Researcher: The target is an Amphi-Trp domain-containing protein from Actinomycetes: MPSEKLLKTSQTMSLDGVATLLETLAGRIREGRVDLSVGTENVSLDLPANVKVDVEVTREPKRRRGPKLELEIEIEWREGDTAGPGQLRIG

The starting antibody Fv, numbered sequentially along each chain, is: VH: EVQLLESGGGLVQPGGSLRLSCAASGITLSDGTWMYWVRQAPGKGLEWIGSIKLDRSGSTYYADSAKGRFTISRDNSKNTLYLQMNSLRAEDTAVYYCARAGGIGDFHIDLWGQGTLVTVSS VL: DIQMTQSPSSLSASVGDRVTITCQASESILFNEVAWYQQKPGKAPKLLIYRASRLESGVPSRFSGSGSGTDFTLTISSLQPEDFATYYCQQGIDFPTMKTTFGGGTKVEIK

Predicted complex (target, then binder):
């Protein structure tokens, strides 16, 4: 079955901007609920107590430019899993 | 008891300088939260002036109206935040509030000082 | 920079009325980090709502917040005499610029 893209954004940020974004996300993750809005898209994610995390670094060679480097952090879970301890969200 | 107390406001001529202080009690100025200076001209709304991150970086950010003229700093030994204001203009006349975010990763302000009045006039 | 357009700029209402105040952001607020404040003359602002819809501790339950993306609303379900004040919204963070922005305010007056 094909995947469904629920939200996408792309922005250039300073390292302080990226760090601040991650701190905000970390706080939302600790609460077990992440609400995101980009353009007209609104996505609410309820996280279970335990999730799978993948961390990946890739290098993509380019003929006319230096190689492109990417750091990817992937957090995945099954929809409907139980929320983590100390959190119950209705919303 | 957590409190913020601003001081150092007063009358100053255009082109002058003034340093505001924000004495903190019940918190430390190294707790990783955001603190802000927010001003309010008489009869007007709230205007964000600048922010400081209370981590090791001490990063500061400023509204365009303040950039290049105002500087936020902290002195952890005195548990005090400062706003250095240079090249003051009449439009800088306002009550200046010191403010603190609710926690790490938060930006809403759950603690405000009482404010200190700055009047820029000949 | 994200602008917060707050409406109305003023309104008149009676005790017991439902009051609705809106803020529209010029761009979506990624984490819906929007707060609402109450300010009475001569006083510092007081936090009512954070993260668009979370009620601050000690704030009466007649206050509620809603919205996401660009459109945010503060509702007072049954206006009380102590609620006549000016209300401000705030977008908490714009990650590209690291700026925060207040709305222009809404003065709620007795009819």
């Amino acid at each position: 079955m094909p995947s469904e893209k629920l939200l996408k954004t792309s922005q250039t940020m300073s390292l302080d901007g990226v760090a601040t974004l991650l701190e905000t996300l970390a706080g939302r993750i600790r609460e077990g609920r992440v609400d995101l809005s980009v353009g007209t898209e609104n996505v609410s994610l309820d996280l279970p107590a335990n999730v799978k995390v993948d961390v990946e670094v890739t290098r993509e060679p380019k003929r006319r430019r230096g190689p492109k480097l990417e750091l990817e952090i992937e957090i995945e879970w099954r929809e409907g899993d139980t929320a983590g301890p100390g959190q119950l969200r209705i919303g | 008891e957590v409190q913020l107390l601003e001081s150092g406001g007063g009358l100053v001529q255009p082109g002058g300088s003034l340093r505001l202080s924000c004495a903190a009690s019940g918190i430390t100025l190294s707790d990783g939260t955001w603190m802000y200076w927010v001003r309010q001209a008489p009869g007007k709304g709230l205007e964000w002036i600048g922010s400081i991150k209370l981590d090791r970086s001490g990063s500061t950010y400023y509204a365009d109206s303040a950039k290049g003229r105002f500087t936020i700093s902290r002195d952890n030994s005195k548990n005090t935040l400062y706003l250095q204001m240079n090249s003051l203009r009449a439009e800088d006349t306002a009550v200046y509030y010191c403010a603190r975010a609710g926690g790490i990763g938060d930006f809403h302000i759950d603690l405000w000082g009482q404010g200190t009045l700055v009047t820029v006039s000949s | 920079d994200i602008q917060m357009t707050q409406s109305p700029s003023s309104l008149s209402a009676s005790v017991g009325d439902r009051v609705t105040i809106t803020c529209q952001a010029s761009e979506s607020i990624l984490f819906n980090e929007v707060a609402w404040y109450q300010q009475k003359p001569g006083k510092a602002p007081k936090l009512l709502i954070y993260r668009a819809s979370r009620l601050e501790s000690g704030v009466p339950s007649r206050f509620s917040g809603s919205g996401s993306g660009t459109d945010f609303t503060l509702t007072i379900s049954s206006l009380q005499p102590e609620d006549f004040a000016t209300y401000y919204c705030q977008q908490g963070i714009d990650f590209p610029t690291m700026k925060t922005t207040f709305g222009g305010g809404t003065k709620v007056e007795i009819k």

All structures and binding outcomes here are computed predictions, not laboratory measurements.

What does VL R51N/M98L do?

Modeller: It is expected to enhance affinity and becomes the parent sequence. In CDR-L2, VL R51 forms a salt bridge with target E31 but crowds the like-charged target R28. Asparagine gives up that bridge and hydrogen-bonds to R28, plausibly relieving repulsion, although VL E33 loses its own bridge to R28. In CDR-L3, leucine keeps methionine's contacts with target G17 and T20 and adds D16. Either replacement could be responsible.

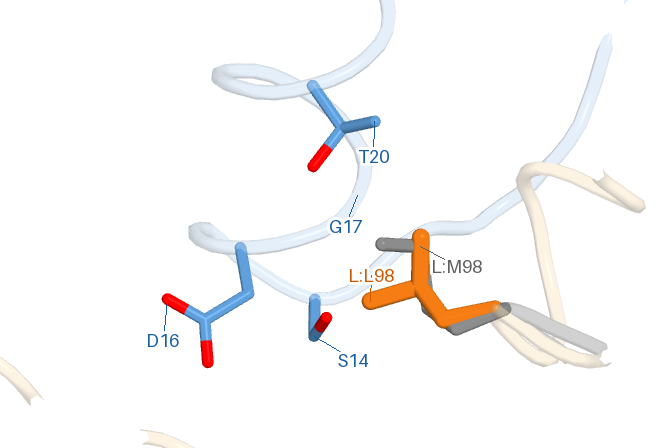
VL M98L near target D16, G17 and T20, with the old side chain gray, the new one orange and target residues blue. Each close-up shows one of several predicted models, with close polar atoms joined by dashes; the text goes by what most predictions agree on, which may be fewer bonds.

Researcher: What about VL S28F/L30I, in CDR-L1?

Modeller: This variant ranks worse. Phenylalanine lies against target V38 and G39 but cannot make serine's hydrogen bond to the G39 backbone. Isoleucine keeps the backbone pairing with target S37 but loses leucine's contact with L36. Both losses may loosen the hold on this strand.

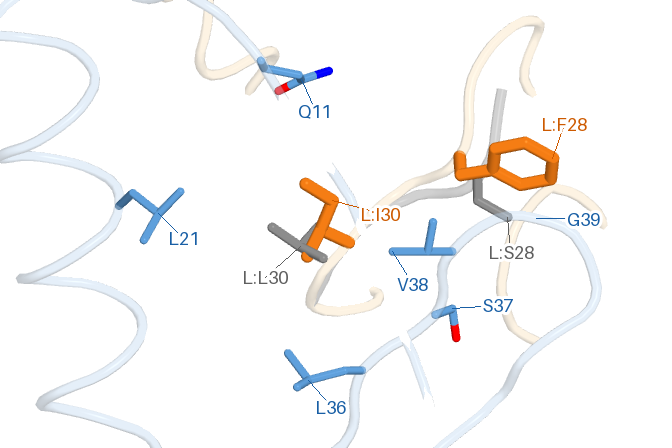
VL S28F/L30I with target L36, S37, V38 and G39.

Researcher: And VL F31N/E33M, in the same loop?

Modeller: It is expected to reduce affinity sharply. VL F31 nestles among target L21, T24, L25, R28 and L36, between helix and strand, while VL E33 only grazes R28. The variant has no reliably predicted binding position, so its contacts cannot be read. Losing a ring from a largely hydrophobic pocket is the likelier cause.

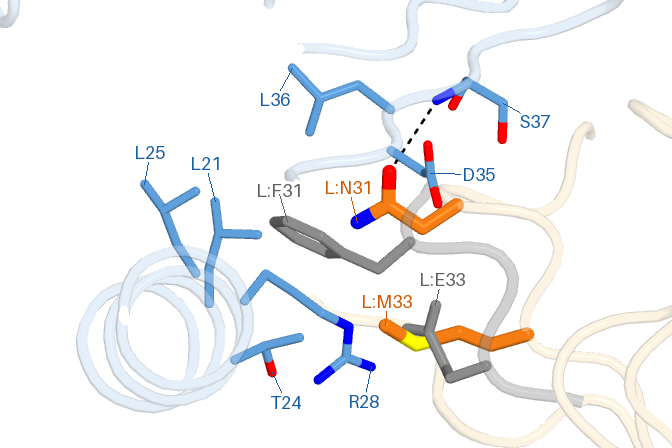
VL F31N/E33M with target L21, T24, L25, R28 and L36.

Researcher: How does the neighbouring VL N32G fare?

Modeller: It ranks about the same. Asparagine hydrogen-bonds to target S37 and glycine makes no lasting contact, so that bond appears dispensable.

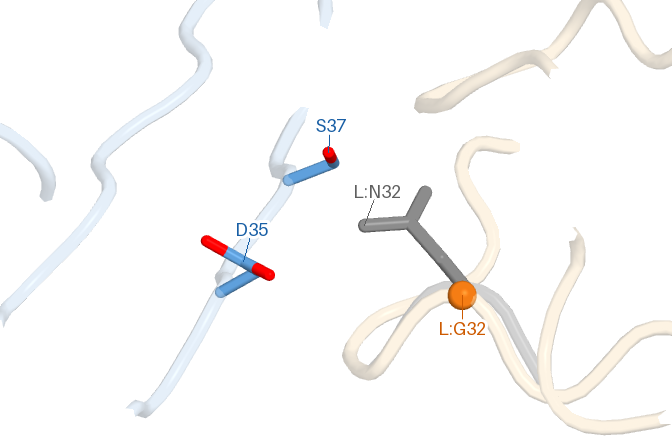
VL N32G with target D35 and S37.

Researcher: What happens with VL P96F, in CDR-L3?

Modeller: Predicted affinity is essentially unchanged. Proline rests against target Q11, and the larger ring reaches T12 too. Elsewhere, the backbone hydrogen bond from VH G105 to target T24 disappears. The parent sequence stays.

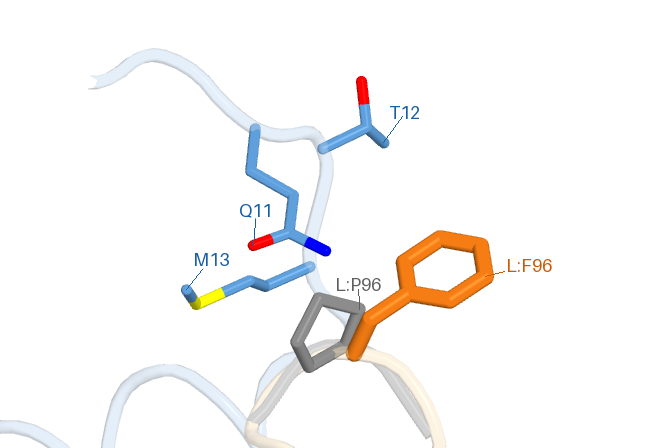
VL P96F with target Q11, T12 and M13.

Researcher: And VH W34N/I104R?

Modeller: The pair ranks worse. Tryptophan in CDR-H1 brushes target T20, whereas asparagine has no stable contact. In CDR-H3, isoleucine sits against target E23, but arginine hardly reaches it and forms no salt bridge despite the opposite charge. Lost nonpolar packing may be the cost.

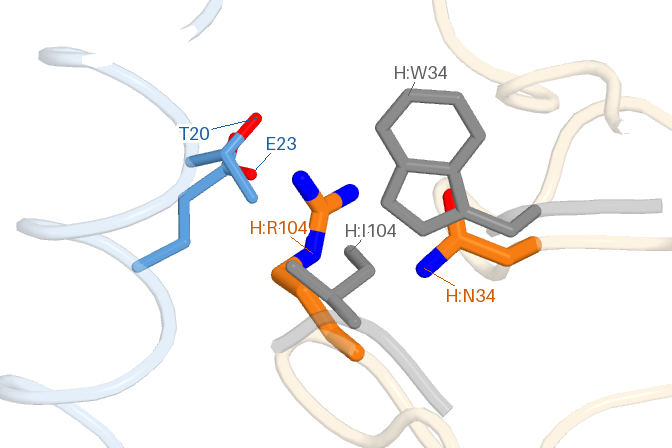
VH W34N/I104R with target T20 and E23.

Researcher: What about VH S57R with VL P96Y?

Modeller: The ranking hardly moves. In CDR-H2, arginine gains a salt bridge to target D16 where serine had no steady partner. Tyrosine gives up proline's contact with target Q11 and only skims T12. The effects may cancel, or both may be small.

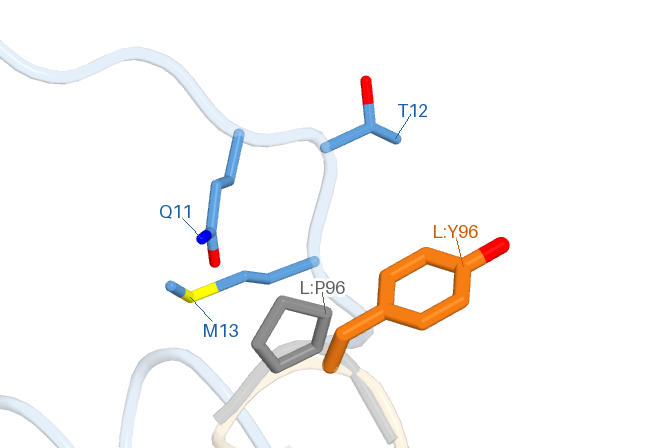
VL P96Y with target Q11, T12 and M13.

Researcher: What does VL N51D do?

Modeller: It is expected to leave affinity about the same. The hydrogen bond to target R28 becomes a salt bridge, while VL F95 loses contact with target T24. A neutral polar partner for R28 seems as good here as an acidic one.

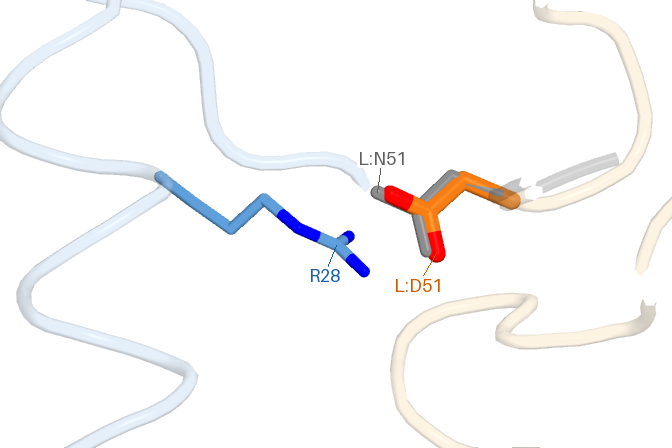
VL N51D with target R28.

Researcher: And VL L30I/F31L?

Modeller: This one is expected to reduce affinity. Isoleucine again loses target L36. Leucine at VL 31 keeps T24 and L36 but no longer packs against L21, L25 or R28, suggesting that it underfills the pocket.

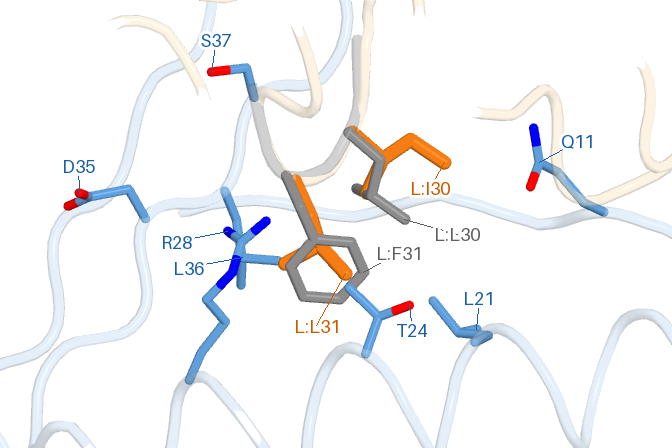
VL L30I/F31L with target L21, T24, R28 and L36.

Researcher: How about VL E33Y alone?

Modeller: It ranks worse. Both side chains make only marginal contact with target R28. Nearby, VL F95 and VH G105 lose target T24, and VL P96 shifts from Q11 to M13. The ring may disturb how the loops sit, or the negative charge near R28 may be missed.

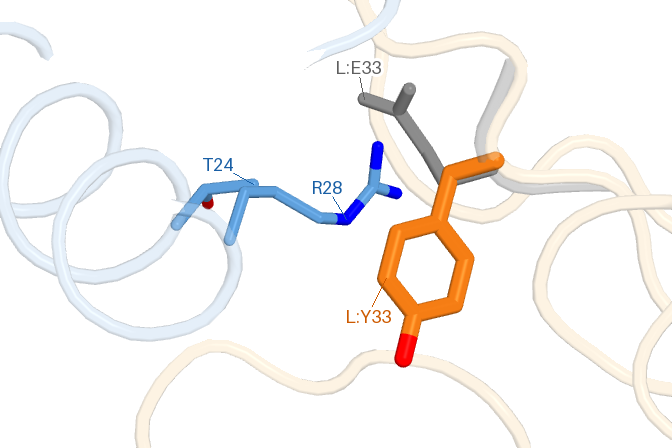
VL E33Y with target T24 and R28.

Researcher: What about VH S57G/G105D?

Modeller: It is expected to reduce affinity. Neither residue at VH 57 holds the target. In CDR-H3, aspartate trades glycine's backbone hydrogen bond with target T24 for packing and a hydrogen bond at G27. VH I104 also loses target E23, and VL F31 loses R28. Unchanged variants lose the T24 bond too, so this wider rearrangement is the likelier explanation.

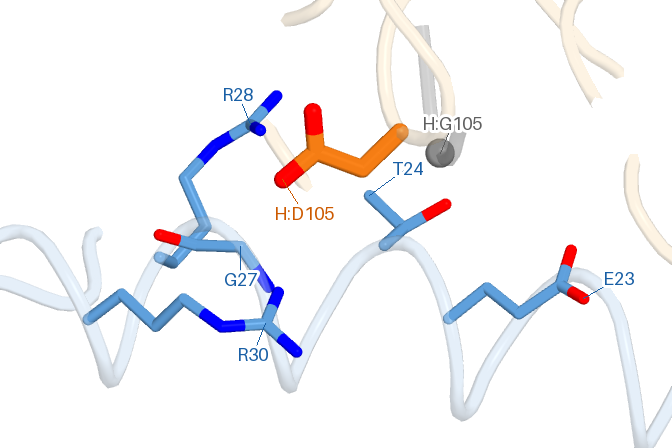
VH G105D with target E23, T24, G27 and R28.

Researcher: And VL I29H, in CDR-L1?

Modeller: It ranks worse, and the contacts do not clearly say why. Both residues are barely within reach of target S37. Isoleucine may support the loop's shape from within.

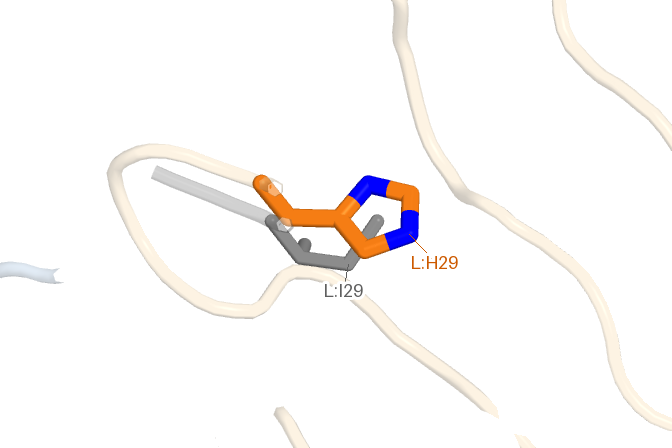
VL I29H, with no target residue close enough to be drawn.

Researcher: What happens with VL F31Y/L98V?

Modeller: The variant ranks far worse. Tyrosine keeps most of the pocket contacts and hydrogen-bonds to the backbone of target L21, but stops packing against R28. Burying its hydroxyl may be costly. The shorter valine loses target D16 and only brushes G17 and T20, so both replacements are suspects.

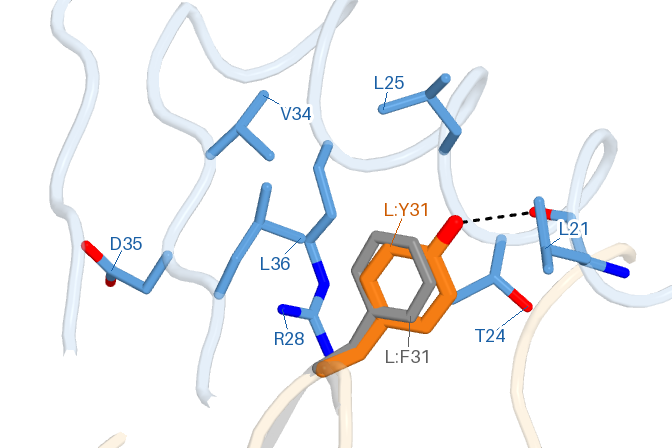
VL F31Y with target L21, T24, L25, R28 and L36.

Researcher: And VH S59T with VL F31S?

Modeller: A large reduction in affinity is expected. In CDR-H2, threonine loses serine's hydrogen bond to target D16. Serine at VL 31 retains the backbone hydrogen bond to target R28 but none of the ring's packing. The emptied pocket probably matters more, though the pair does not prove it.

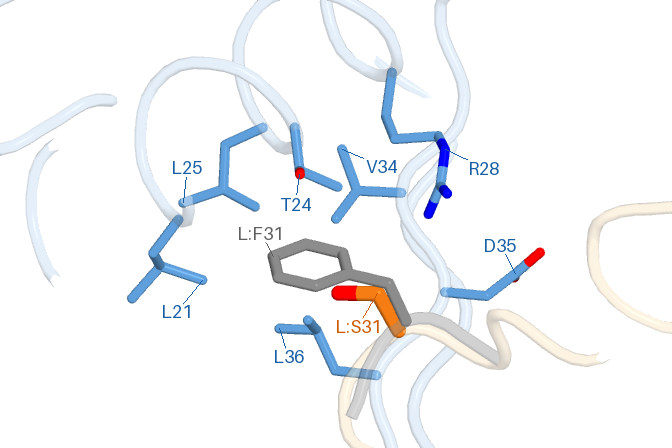
VL F31S with target L21, T24, L25, R28 and L36.

Researcher: What does VL R54G do, in CDR-L2?

Modeller: It ranks level with the parent sequence. The salt bridge to target E31 vanishes and glycine puts nothing in its place. Such bridges often contribute little when water competes for both charges.

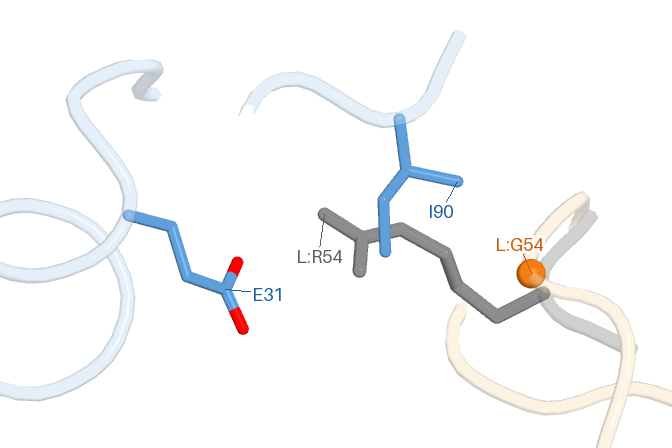
VL R54G with target E31 and I90.

Researcher: How about VL P96S/L98M?

Modeller: Little change in affinity is expected. Serine has only a faint contact with target Q11, while methionine covers D16, G17 and T20 as leucine does. This hints that the earlier gain owes more to VL R51N, though the serine clouds the comparison.

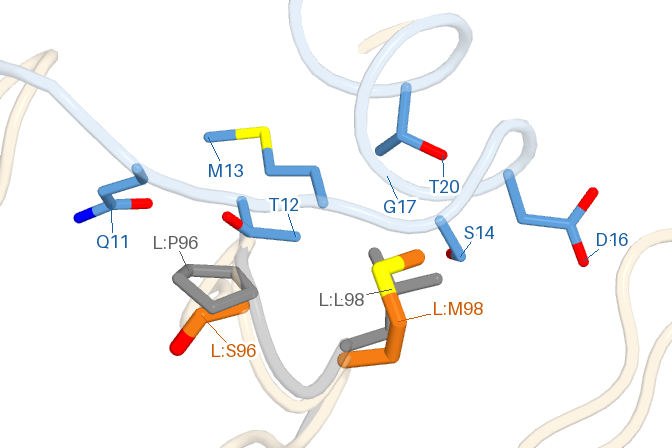
VL P96S/L98M with target Q11, D16, G17 and T20.

Researcher: And VL P96V?

Modeller: It ranks better and becomes the parent sequence. Valine rests against target Q11 just as proline does, so the contacts do not explain the gain. Its compact, branched shape may suit the loop, since phenylalanine, and tyrosine or serine in paired variants, bring no improvement.

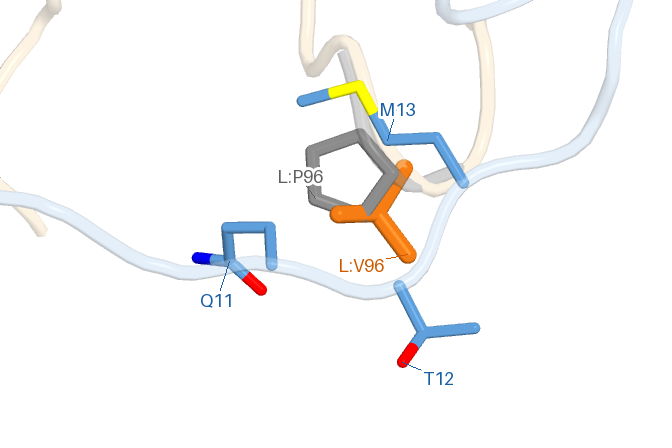
VL P96V with target Q11, T12 and M13.

Researcher: What about VL L30V/I93L?

Modeller: It is expected to reduce affinity. Valine keeps the backbone pairing with target S37 but, like isoleucine, loses L36. In CDR-L3, leucine presses against target T20, which isoleucine only grazes. However, VL L98 loses T20, and VH F107 and VL F95 lose T24, suggesting a poorer fit along the helix.

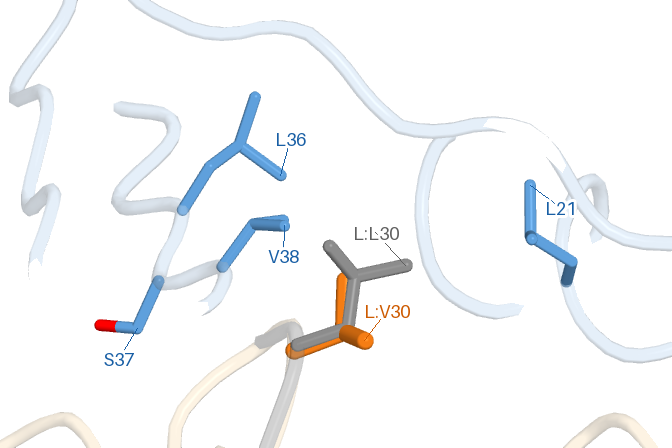
VL L30V with target L21, L36, S37 and V38.

Researcher: Which design comes out best overall?

Modeller: The one carrying VL R51N/P96V/M98L. It ranks far better than the start, and its interface is predicted with confidence: VH: EVQLLESGGGLVQPGGSLRLSCAASGITLSDGTWMYWVRQAPGKGLEWIGSIKLDRSGSTYYADSAKGRFTISRDNSKNTLYLQMNSLRAEDTAVYYCARAGGIGDFHIDLWGQGTLVTVSS VL: DIQMTQSPSSLSASVGDRVTITCQASESILFNEVAWYQQKPGKAPKLLIYNASRLESGVPSRFSGSGSGTDFTLTISSLQPEDFATYYCQQGIDFVTLKTTFGGGTKVEIK

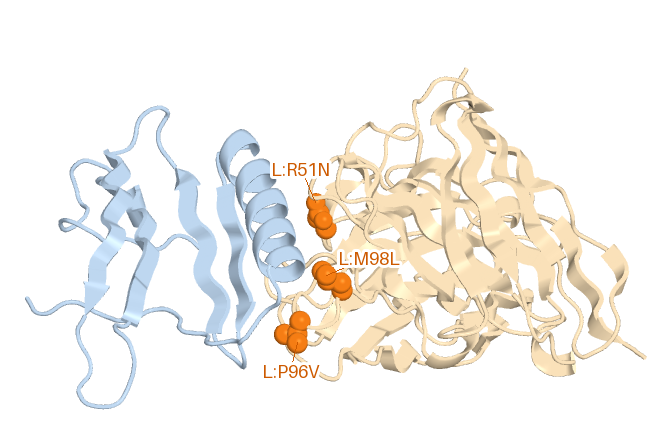
The final complex, with the target pale blue, the binder pale orange and side chains that differ from the start as orange spheres.

Researcher: What does this target want from a binder?

Modeller: The predictions favor phenylalanine at VL 31, filling the pocket around target L21, T24, L25 and L36, and leucine at VL 30, touching L36 while its backbone pairs with S37. Every variant changing either ranks worse, though always with a second replacement.

Along the helix, they favor nonpolar packing from VH I104 and F107, VL F95, and leucine or methionine at VL 98. VH K53 pairs with target E23, and VH S59 and Y61 hydrogen-bond to D16. Target R28 appears to prefer asparagine or aspartate at VL 51 over a positive charge, and valine does best at VL 96.

They argue against small or polar residues at VL 31, isoleucine or valine at VL 30, histidine at VL 29, tyrosine at VL 33, and probably new charges at VH 104 and 105. No variant that adds a salt bridge ranks better, so close nonpolar fit looks like the priority.